# Redesigning a minibinder against shikimate kinase

The starting design is a helical minibinder of 91 residues, set against a bacterial shikimate kinase. All structures and changes in binding described here come from computer prediction, and none has been measured in the laboratory.

Target sequence: MNYYLIGMMGSGKTTIGNLLSKELDHNFFDIDQIIEKNYKTTISNFFEIYGEKKFRDSESSMLKKLNGGIISCGGGIILNNDNISFMKDNGICILLKASTKTLKSRLNGNNSRPLLKQYKDKTKIDKIWKERREKYLYAADYKFNTDQKTPVQIASKIIETIFL

Starting binder sequence: MTEELVKKARERFKEVREAKNNEELIKAQVRLIITAKKLGNQEFDKLSDELWRVKRKILRTEGEEQKKLKKKQKEVVKEMFKVLERILAES

Here is the predicted structure of the unmutated complex.
């Protein structure tokens, strides 16, 4: 039984996924981190060296290999309809939502590394959301707004709503 | 089925009995089910698969049919805990 966390970068997927794993004593996987570890590079450098097609193929391949846990998916996982179908057949999809304002604030908020080139221009966050929102909403079995809520509050709500 | 896993499952079952509120009860029940699946018991695993099927049907339904499925979900969970209690008593 898989629990897929989907949403825009900065929506809290990894933080909330780790909290769920700790609270439930359940496996946690982060697809992007696994790809970075396997190729010994950042996602940004992966795109430059190998191209987007290679990344999307690696992403889909890793999605299909992971079983029995809480799975943090990259922001673009839903761009491939086969990935959406796979997730709906093999688990529950959990959309973590955040307003553009919240996402911009989280991306500005400290010494965070540049996470992806697509977020370097903060005005592009609105464009990326508009392009992807229908696919996120279609894929999602459950939706949780993360604005003005702590990761602990969100994790508790997820557990109460869907794990039993 | 290891002695360590059985001991952990007993600890999780105690957490369910001692839960003080609904949030703690849900967390304890989920932890217990996750631990119990590691025991490899065939009867429990069949009920776990049934629970999964019922939960997926609930997502696709509404109204009175959904209410019936939620009742079925509770019945499956109750049976899962009965089977697990028997397994732990036998080990």
């Amino acid at each position: 039984m898989n629990y897929y966390l989907i949403g825009m970068m900065g929506s809290g997927k990894t933080t909330i996924g780790n909290l769920l794993s700790k609270e439930l004593d359940h496996n946690f996987f982060d697809i992007d981190q696994i790809i970075e570890k396997n190729y010994k590079t950042t996602i940004s450098n992966f795109f430059e060296i190998y191209g987007e097609k290679k990344f999307r193929d690696s992403e889909s391949s890793m999605l299909k290999k992971l079983n029995g846990g809480i799975i943090s998916c990259g922001g673009g996982i839903i761009l491939n309809n086969d990935n959406i179908s796979f997730m709906k057949d093999n688990g529950i999809c959990i959309l973590l939502k955040a307003s553009t304002k919240t996402l911009k604030s989280r991306l500005n908020g400290n010494n965070s590394r540049p996470l992806l080139k697509q977020y370097k221009d903060k005005t592009k966050i609105d464009k990326i959301w508009k392009e992807r929102r229908e696919k996120y909403l279609y894929a999602a079995d459950y939706k949780f707004n993360t604005d003005q809520k702590t990761p602990v509050q969100i994790a508790s709500k997820i557990i109460e709503t869907i794990f039993l | 089925m290891t002695e360590e896993l059985v001991k952990k499952a007993r600890e999780r079952f105690k957490e369910v009995r001692e839960a003080k509120n609904n949030e703690e009860l849900i967390k304890a029940q989920v932890r217990l089910i996750i631990t119990a699946k590691k025991l490899g018991n065939q009867e429990f695993d069949k009920l776990s698969d049934e629970l999964w099927r019922v939960k997926r049907k609930i997502l696709r339904t509404e109204g009175e049919e959904q209410k019936k499925l939620k009742k079925k979900q509770k019945e499956v969970v109750k049976e899962m805990f009965k089977v697990l209690e028997r397994i732990l008593a036998e080990s």

The binder sits where the two ends of the target chain lie close together. Its second helix lays I26, Q29, V30 and I34 across a patch made of target L24, H26, I159, E160, F163 and L164. Binder K8 and R12 form salt bridges with target D25, while binder K27 and R31 do so with target E23. The third helix presents W52, K55, R56 and L59 to the neighboring strands and loops, and Q73 of the fourth reaches the target's last residue, L164. Each mutant is made from the best design so far, called the baseline, and compared with it.

Mutant 1. The mutation is W to D at position 52, in the third helix, where the tryptophan rests against target M1, G91 and I92. With this change, the target is predicted to find the binder a tighter partner. D52 touches only M1, and binder K55 now reaches M1 too. A smaller residue may let the helix settle more comfortably, and an acid may suit the target's nearby amino terminus. The mutation is carried into the baseline.

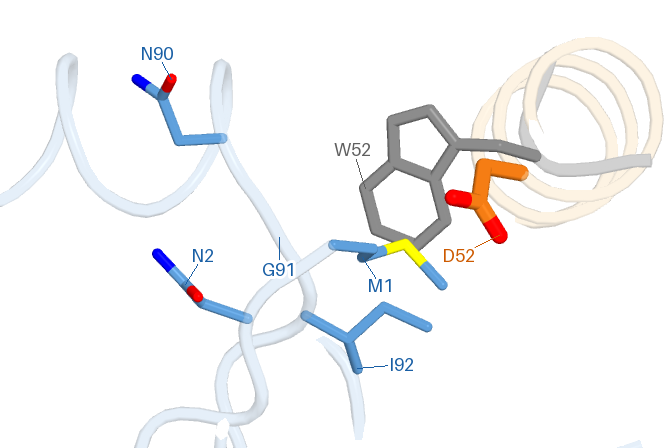
W to D at position 52 near target M1, G91 and I92, with the old side chain in gray, the new one in orange and target residues in blue. Each close-up shows one of several predicted models, with close polar atoms joined by dashes; some don't hold up in repeat predictions, and the text doesn't count them.

Mutant 2. The mutation is K to L at position 55. In the baseline, this lysine touches target M1 and hydrogen bonds to Y3 and the backbone of I162 and F163. The computed outcome is a large loss. The model no longer places the binder with any confidence, so no new contacts can be read. Leucine cannot donate side-chain hydrogen bonds, which probably leaves those target groups without a partner.

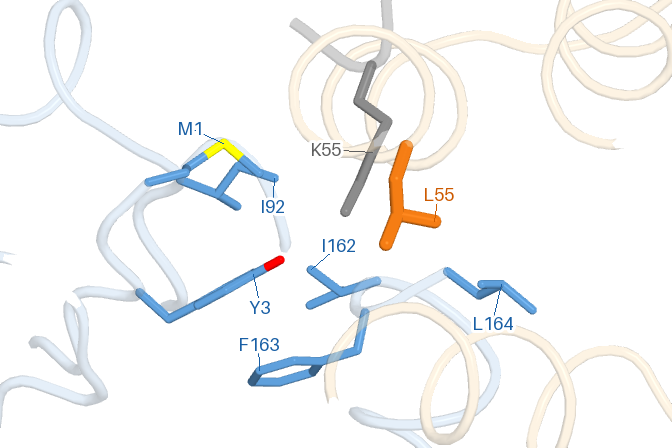
K to L at position 55, with target M1, Y3, I162 and F163.

Mutant 3. The mutation is V to L at position 30, in the second helix, where valine nestles among target L24, F163 and L164. The change appears highly detrimental to predicted binding, and no reliable complex emerges. Both residues are hydrophobic, so the likely problem is shape: leucine reaches farther and may hold the surfaces apart.

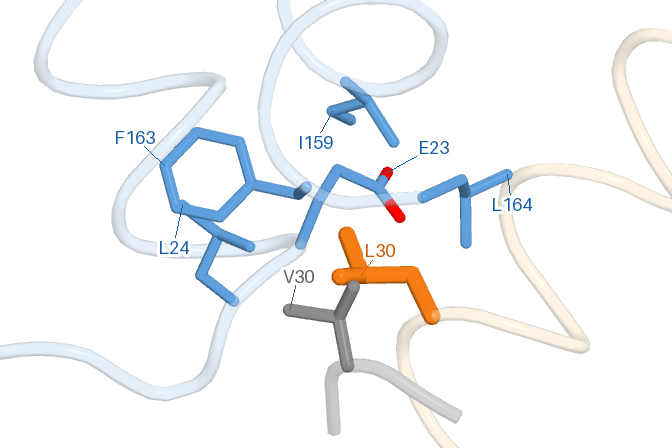
V to L at position 30, with target L24, F163 and L164.

Mutant 4. The mutation is I to H at position 34, where isoleucine lies against target H26. Modelled target engagement is comparable to that of the baseline. H34 keeps this contact and adds a hydrogen bond to the backbone of target D25, while binder K55 loses touch with M1. The position seems to accept polar as well as nonpolar side chains. Isoleucine is retained.

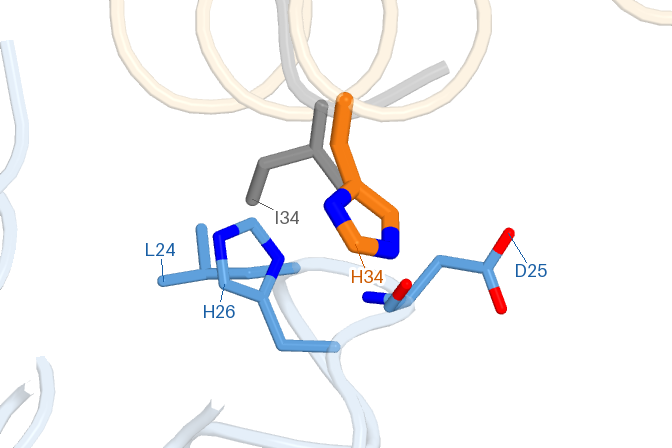
I to H at position 34, with target L24, D25 and H26.

Mutant 5. The mutation is L to Y at position 59, in the third helix, where leucine leans on target D141 and Y142. The predicted interaction loses strength against the baseline. Y59 still meets Y142 and hydrogen bonds to the backbone of target K143, and binder R56 gains a salt bridge with D141. Across the interface, however, binder E23 lets go of target S156 and binder I26 leaves I159. The larger ring may shift the whole binder, costing more than its local gains repay.

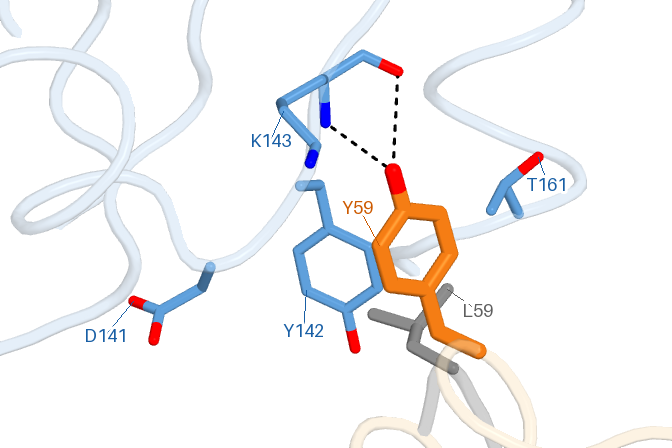
L to Y at position 59, with target D141, Y142 and K143.

Mutant 6. The mutation is E to S at position 23. This binder glutamate hydrogen bonds to target S156 but lies near the like charge of target E160. Mutant and baseline are predicted to bind about equally well. S23 hydrogen bonds to E160 instead, and binder I34 gains contact with target L24. Meanwhile binder R12 and K27 lose their salt bridges and I26 leaves target I159. Relief of the repulsion may be offset by these losses, and the baseline stands.

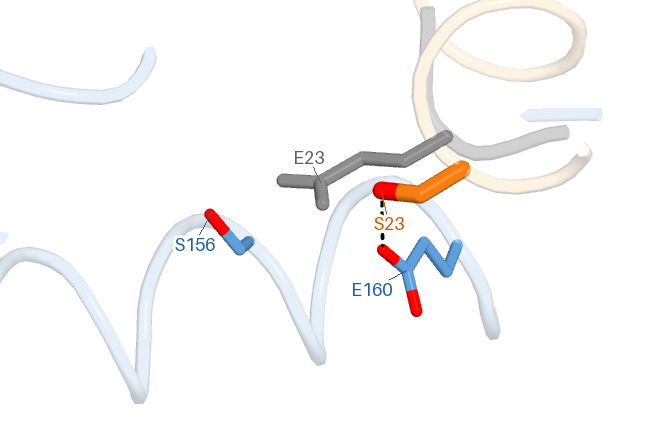
E to S at binder position 23, with target S156 and E160.

Mutant 7. Two mutations are made in the second helix, I to L at position 26 and R to K at position 31. The isoleucine contacts target I159 and E160. The arginine lies against target L24 and holds target E23 through a salt bridge and a backbone hydrogen bond. The target is expected to find this mutant a much looser partner. L26 retains only E160, and K31 keeps its other contacts but not the salt bridge. Hydrogen bonds from binder E23 to target S156 and from binder K55 to F163 also disappear. This mutant alone cannot divide the cost between its mutations.

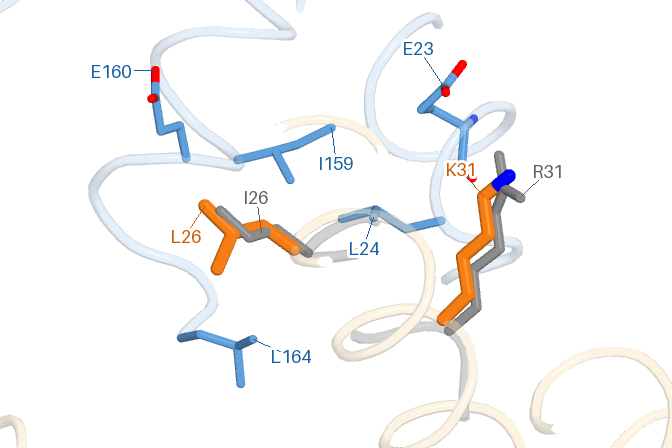
I to L at position 26 and R to K at position 31, with target E23, L24, I159 and E160.

Mutant 8. The mutation is R to K at position 31 by itself, replacing the arginine that engages target E23 and L24. The predicted outcome is a loss. K31 touches only L24, and binder K55 again gives up its bond to F163. Since the charge is unchanged, arginine's reach and broad hydrogen-bonding group probably matter. The loss is smaller than in mutant 7, suggesting that leucine at position 26 adds a cost there.

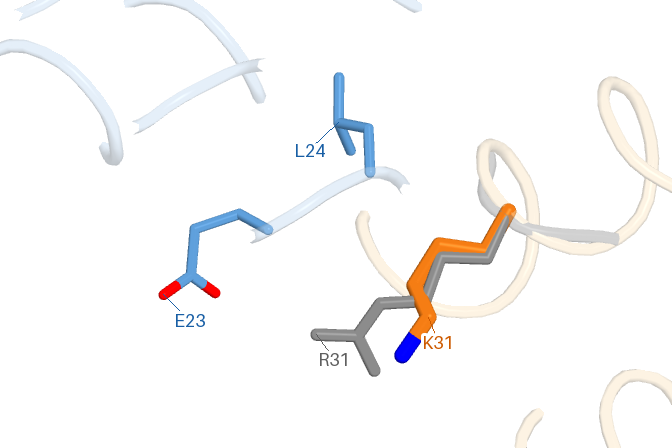
R to K at position 31, with target E23 and L24.

Mutant 9. The mutation is K to Q at position 8, in the first helix, where lysine forms a salt bridge with target D25. The change appears detrimental to computed binding. Q8 makes no lasting contact with the target, presumably because a neutral amide lacks the attraction that draws lysine to the aspartate.

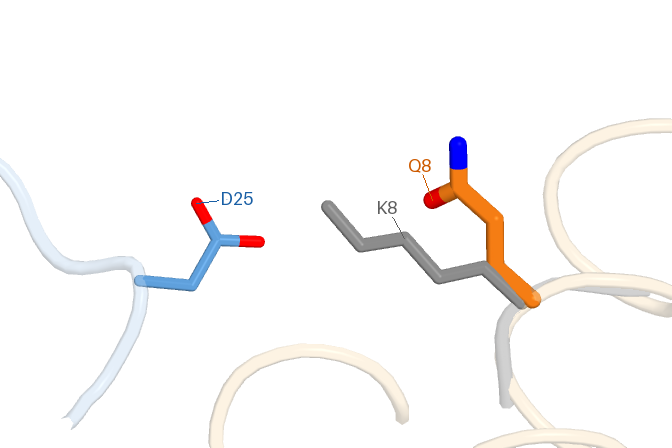
K to Q at position 8, with target D25.

Mutant 10. The mutation is K to N at position 55, replacing the lysine that bonds to target Y3, I162 and F163. Predicted engagement falls far below the baseline, and the binder's placement becomes uncertain. Asparagine can donate hydrogen bonds, but it is short and uncharged. Polarity alone therefore seems insufficient here.

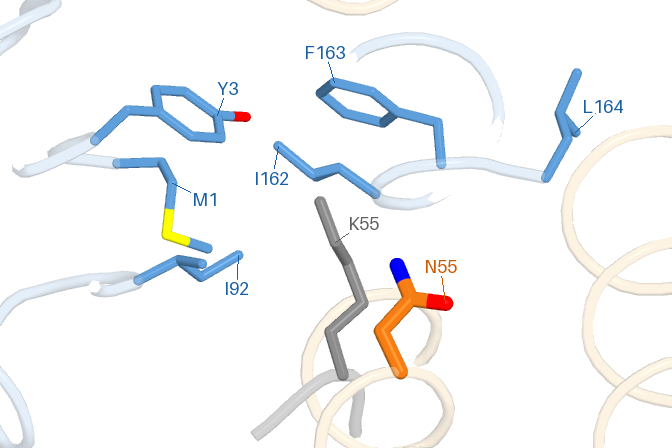
K to N at position 55, with target Y3, I162 and F163.

Mutant 11. The mutation is L to D at position 59, the residue lying against target D141 and Y142. The modelled interaction loses much of its strength, and no dependable arrangement is found. Aspartate would bring a negative charge beside D141 and offer little nonpolar surface to Y142. Taken with mutant 5, this suggests a preference for a medium-sized hydrophobic residue.

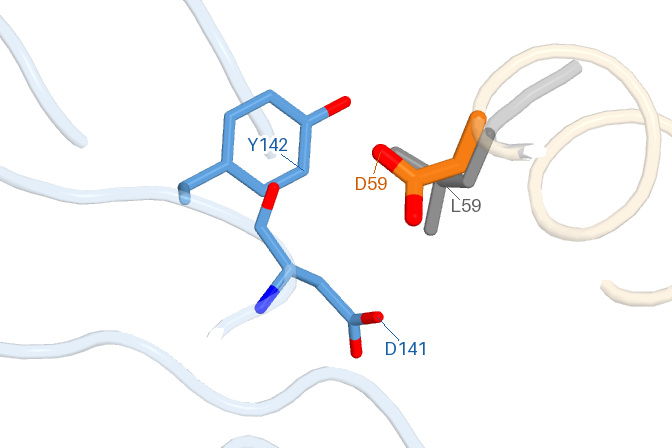
L to D at position 59, with target D141 and Y142.

Mutant 12. The mutations are R to D at position 12 and D to N at position 52. The arginine pairs with target D25, and the aspartate touches target M1. This mutant is predicted to bind far more weakly than the baseline. N52 still touches M1, but D12 finds no stable partner. Binder K8 and K27 lose their salt bridges, although binder K38 gains one with D25. Reversing a charge beside D25 is a plausible cause, but neither mutation is tested alone.

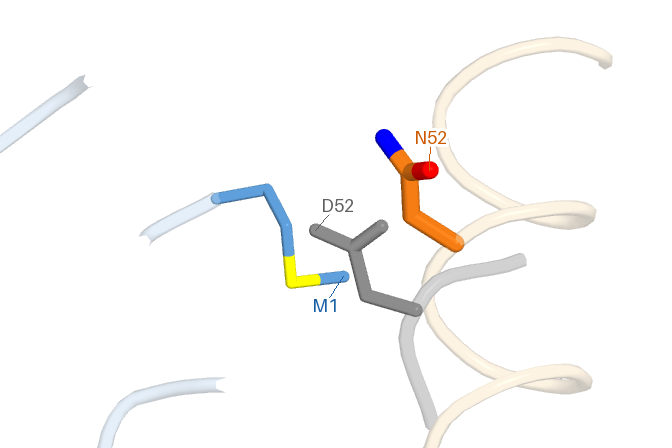
D to N at position 52, with target M1.

Mutant 13. The mutations are I to L at position 26 and R to L at position 31, replacing the residues that meet target I159 and E160, and target E23 and L24, respectively. The target is predicted to find the result a far looser partner. Both leucines only graze it. Binder K38 takes over target D25 from K8 and R12, and binder V30 reaches I159, suggesting that the binder has slid. Leucine cannot reproduce arginine's polar bonds, though the two mutations' effects cannot be separated.

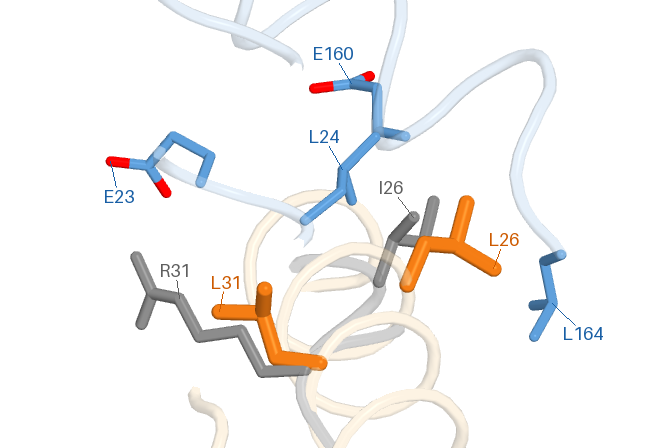
I to L at positions 26 and R to L at 31, with target E23, L24, E160 and L164.

Mutant 14. The mutation is K to F at position 55, where lysine sits among target M1, Y3, I162 and F163. The computed outcome is a large loss, with no trustworthy model of the complex. Aliphatic, amide and aromatic replacements all fare alike, so the site probably needs a long, slender side chain with a positive, hydrogen-bonding tip.

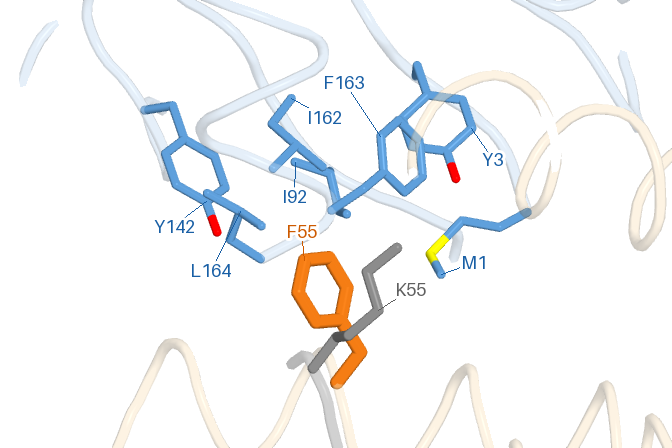
K to F at position 55, with target M1, Y3, I162 and F163.

Mutant 15. The mutations are E to K at position 23 and R to K at position 56. The glutamate bonds to target S156 close to the acidic E160, and the arginine touches target M1. The pair appears beneficial to predicted binding. K23 keeps the S156 bond and lies against E160, while K56 keeps M1 and hydrogen bonds to the backbone of target K88 and G91. Binder I26 parts from E160, K27 parts from I159, and R31 loses its salt bridge, so that bridge is apparently dispensable here. The favorable charge near E160 and the new backbone bonds could each contribute, and neither mutation is isolated. Both enter the baseline.

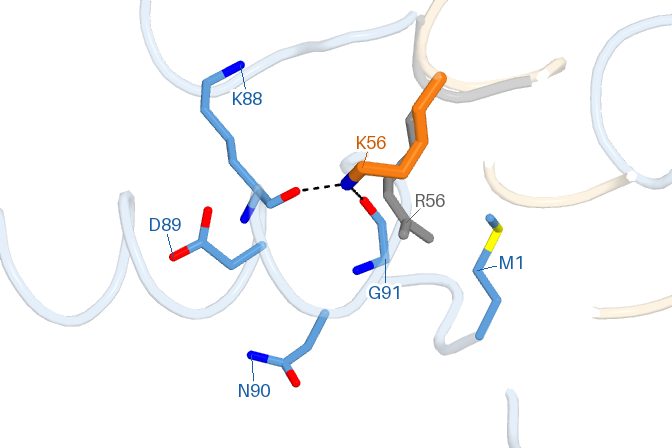
R to K at position 56, with target M1, K88 and G91.

Mutant 16. The mutation is Q to H at position 73, in the fourth helix, where glutamine hydrogen bonds to the backbone of target L164. Modelled engagement improves on the baseline. H73 preserves the bond and also rests against L164, and binder K27 regains target I159. The ring probably helps by adding contact surface without sacrificing the polar interaction. The mutation is kept.

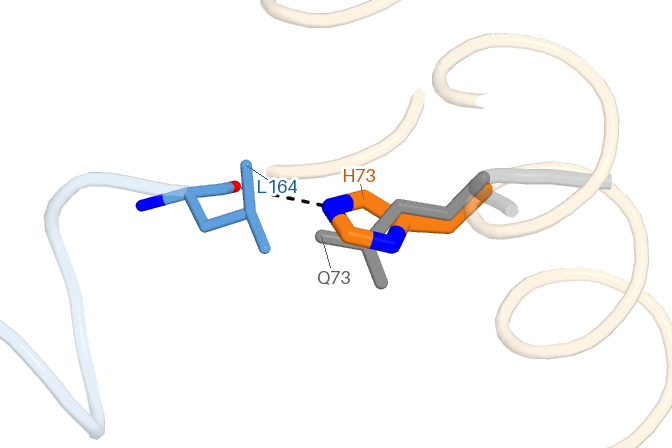
Q to H at position 73, with target L164.

Mutant 16 is the best design overall. It carries E to K at position 23, W to D at 52, R to K at 56 and Q to H at 73, and is predicted to bind far better than the starting design. In its confidently modelled interface, binder K23 forms a salt bridge with target E160, and binder K56 bonds to the backbone of target K88 and D89.

Final binder sequence: MTEELVKKARERFKEVREAKNNKELIKAQVRLIITAKKLGNQEFDKLSDELDRVKKKILRTEGEEQKKLKKKHKEVVKEMFKVLERILAES

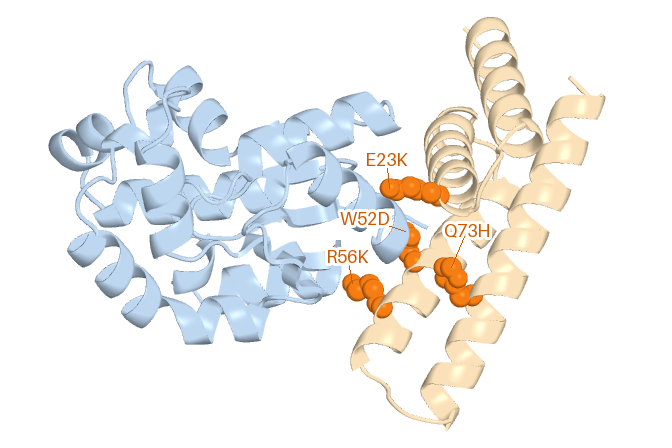
The final complex, with the target in pale blue, the binder in pale orange and the side chains that differ from the start as orange spheres.

For this target, the predictions favor a compact hydrophobic center surrounded by well-placed polar groups. Binder V30 fits among target L24, F163 and L164, and binder K55 bonds to target Y3 and the backbone of I162 and F163. These positions and L59, against target Y142, appear to carry the interface, probably helped by I26. The acidic rim favors positive partners: lysine at binder position 8 for target D25, arginine at 31 for target E23, and probably arginine at 12. Lysines at 23 and 56 are favored as a pair, aspartate is preferred to tryptophan at 52, and histidine to glutamine at 73, while position 34 accepts isoleucine or histidine. The predictions argue against added bulk at 30 or 59, an acid at 59, loss of positive charge near target D25, and replacement of K55 or R31, even with residues that look similar.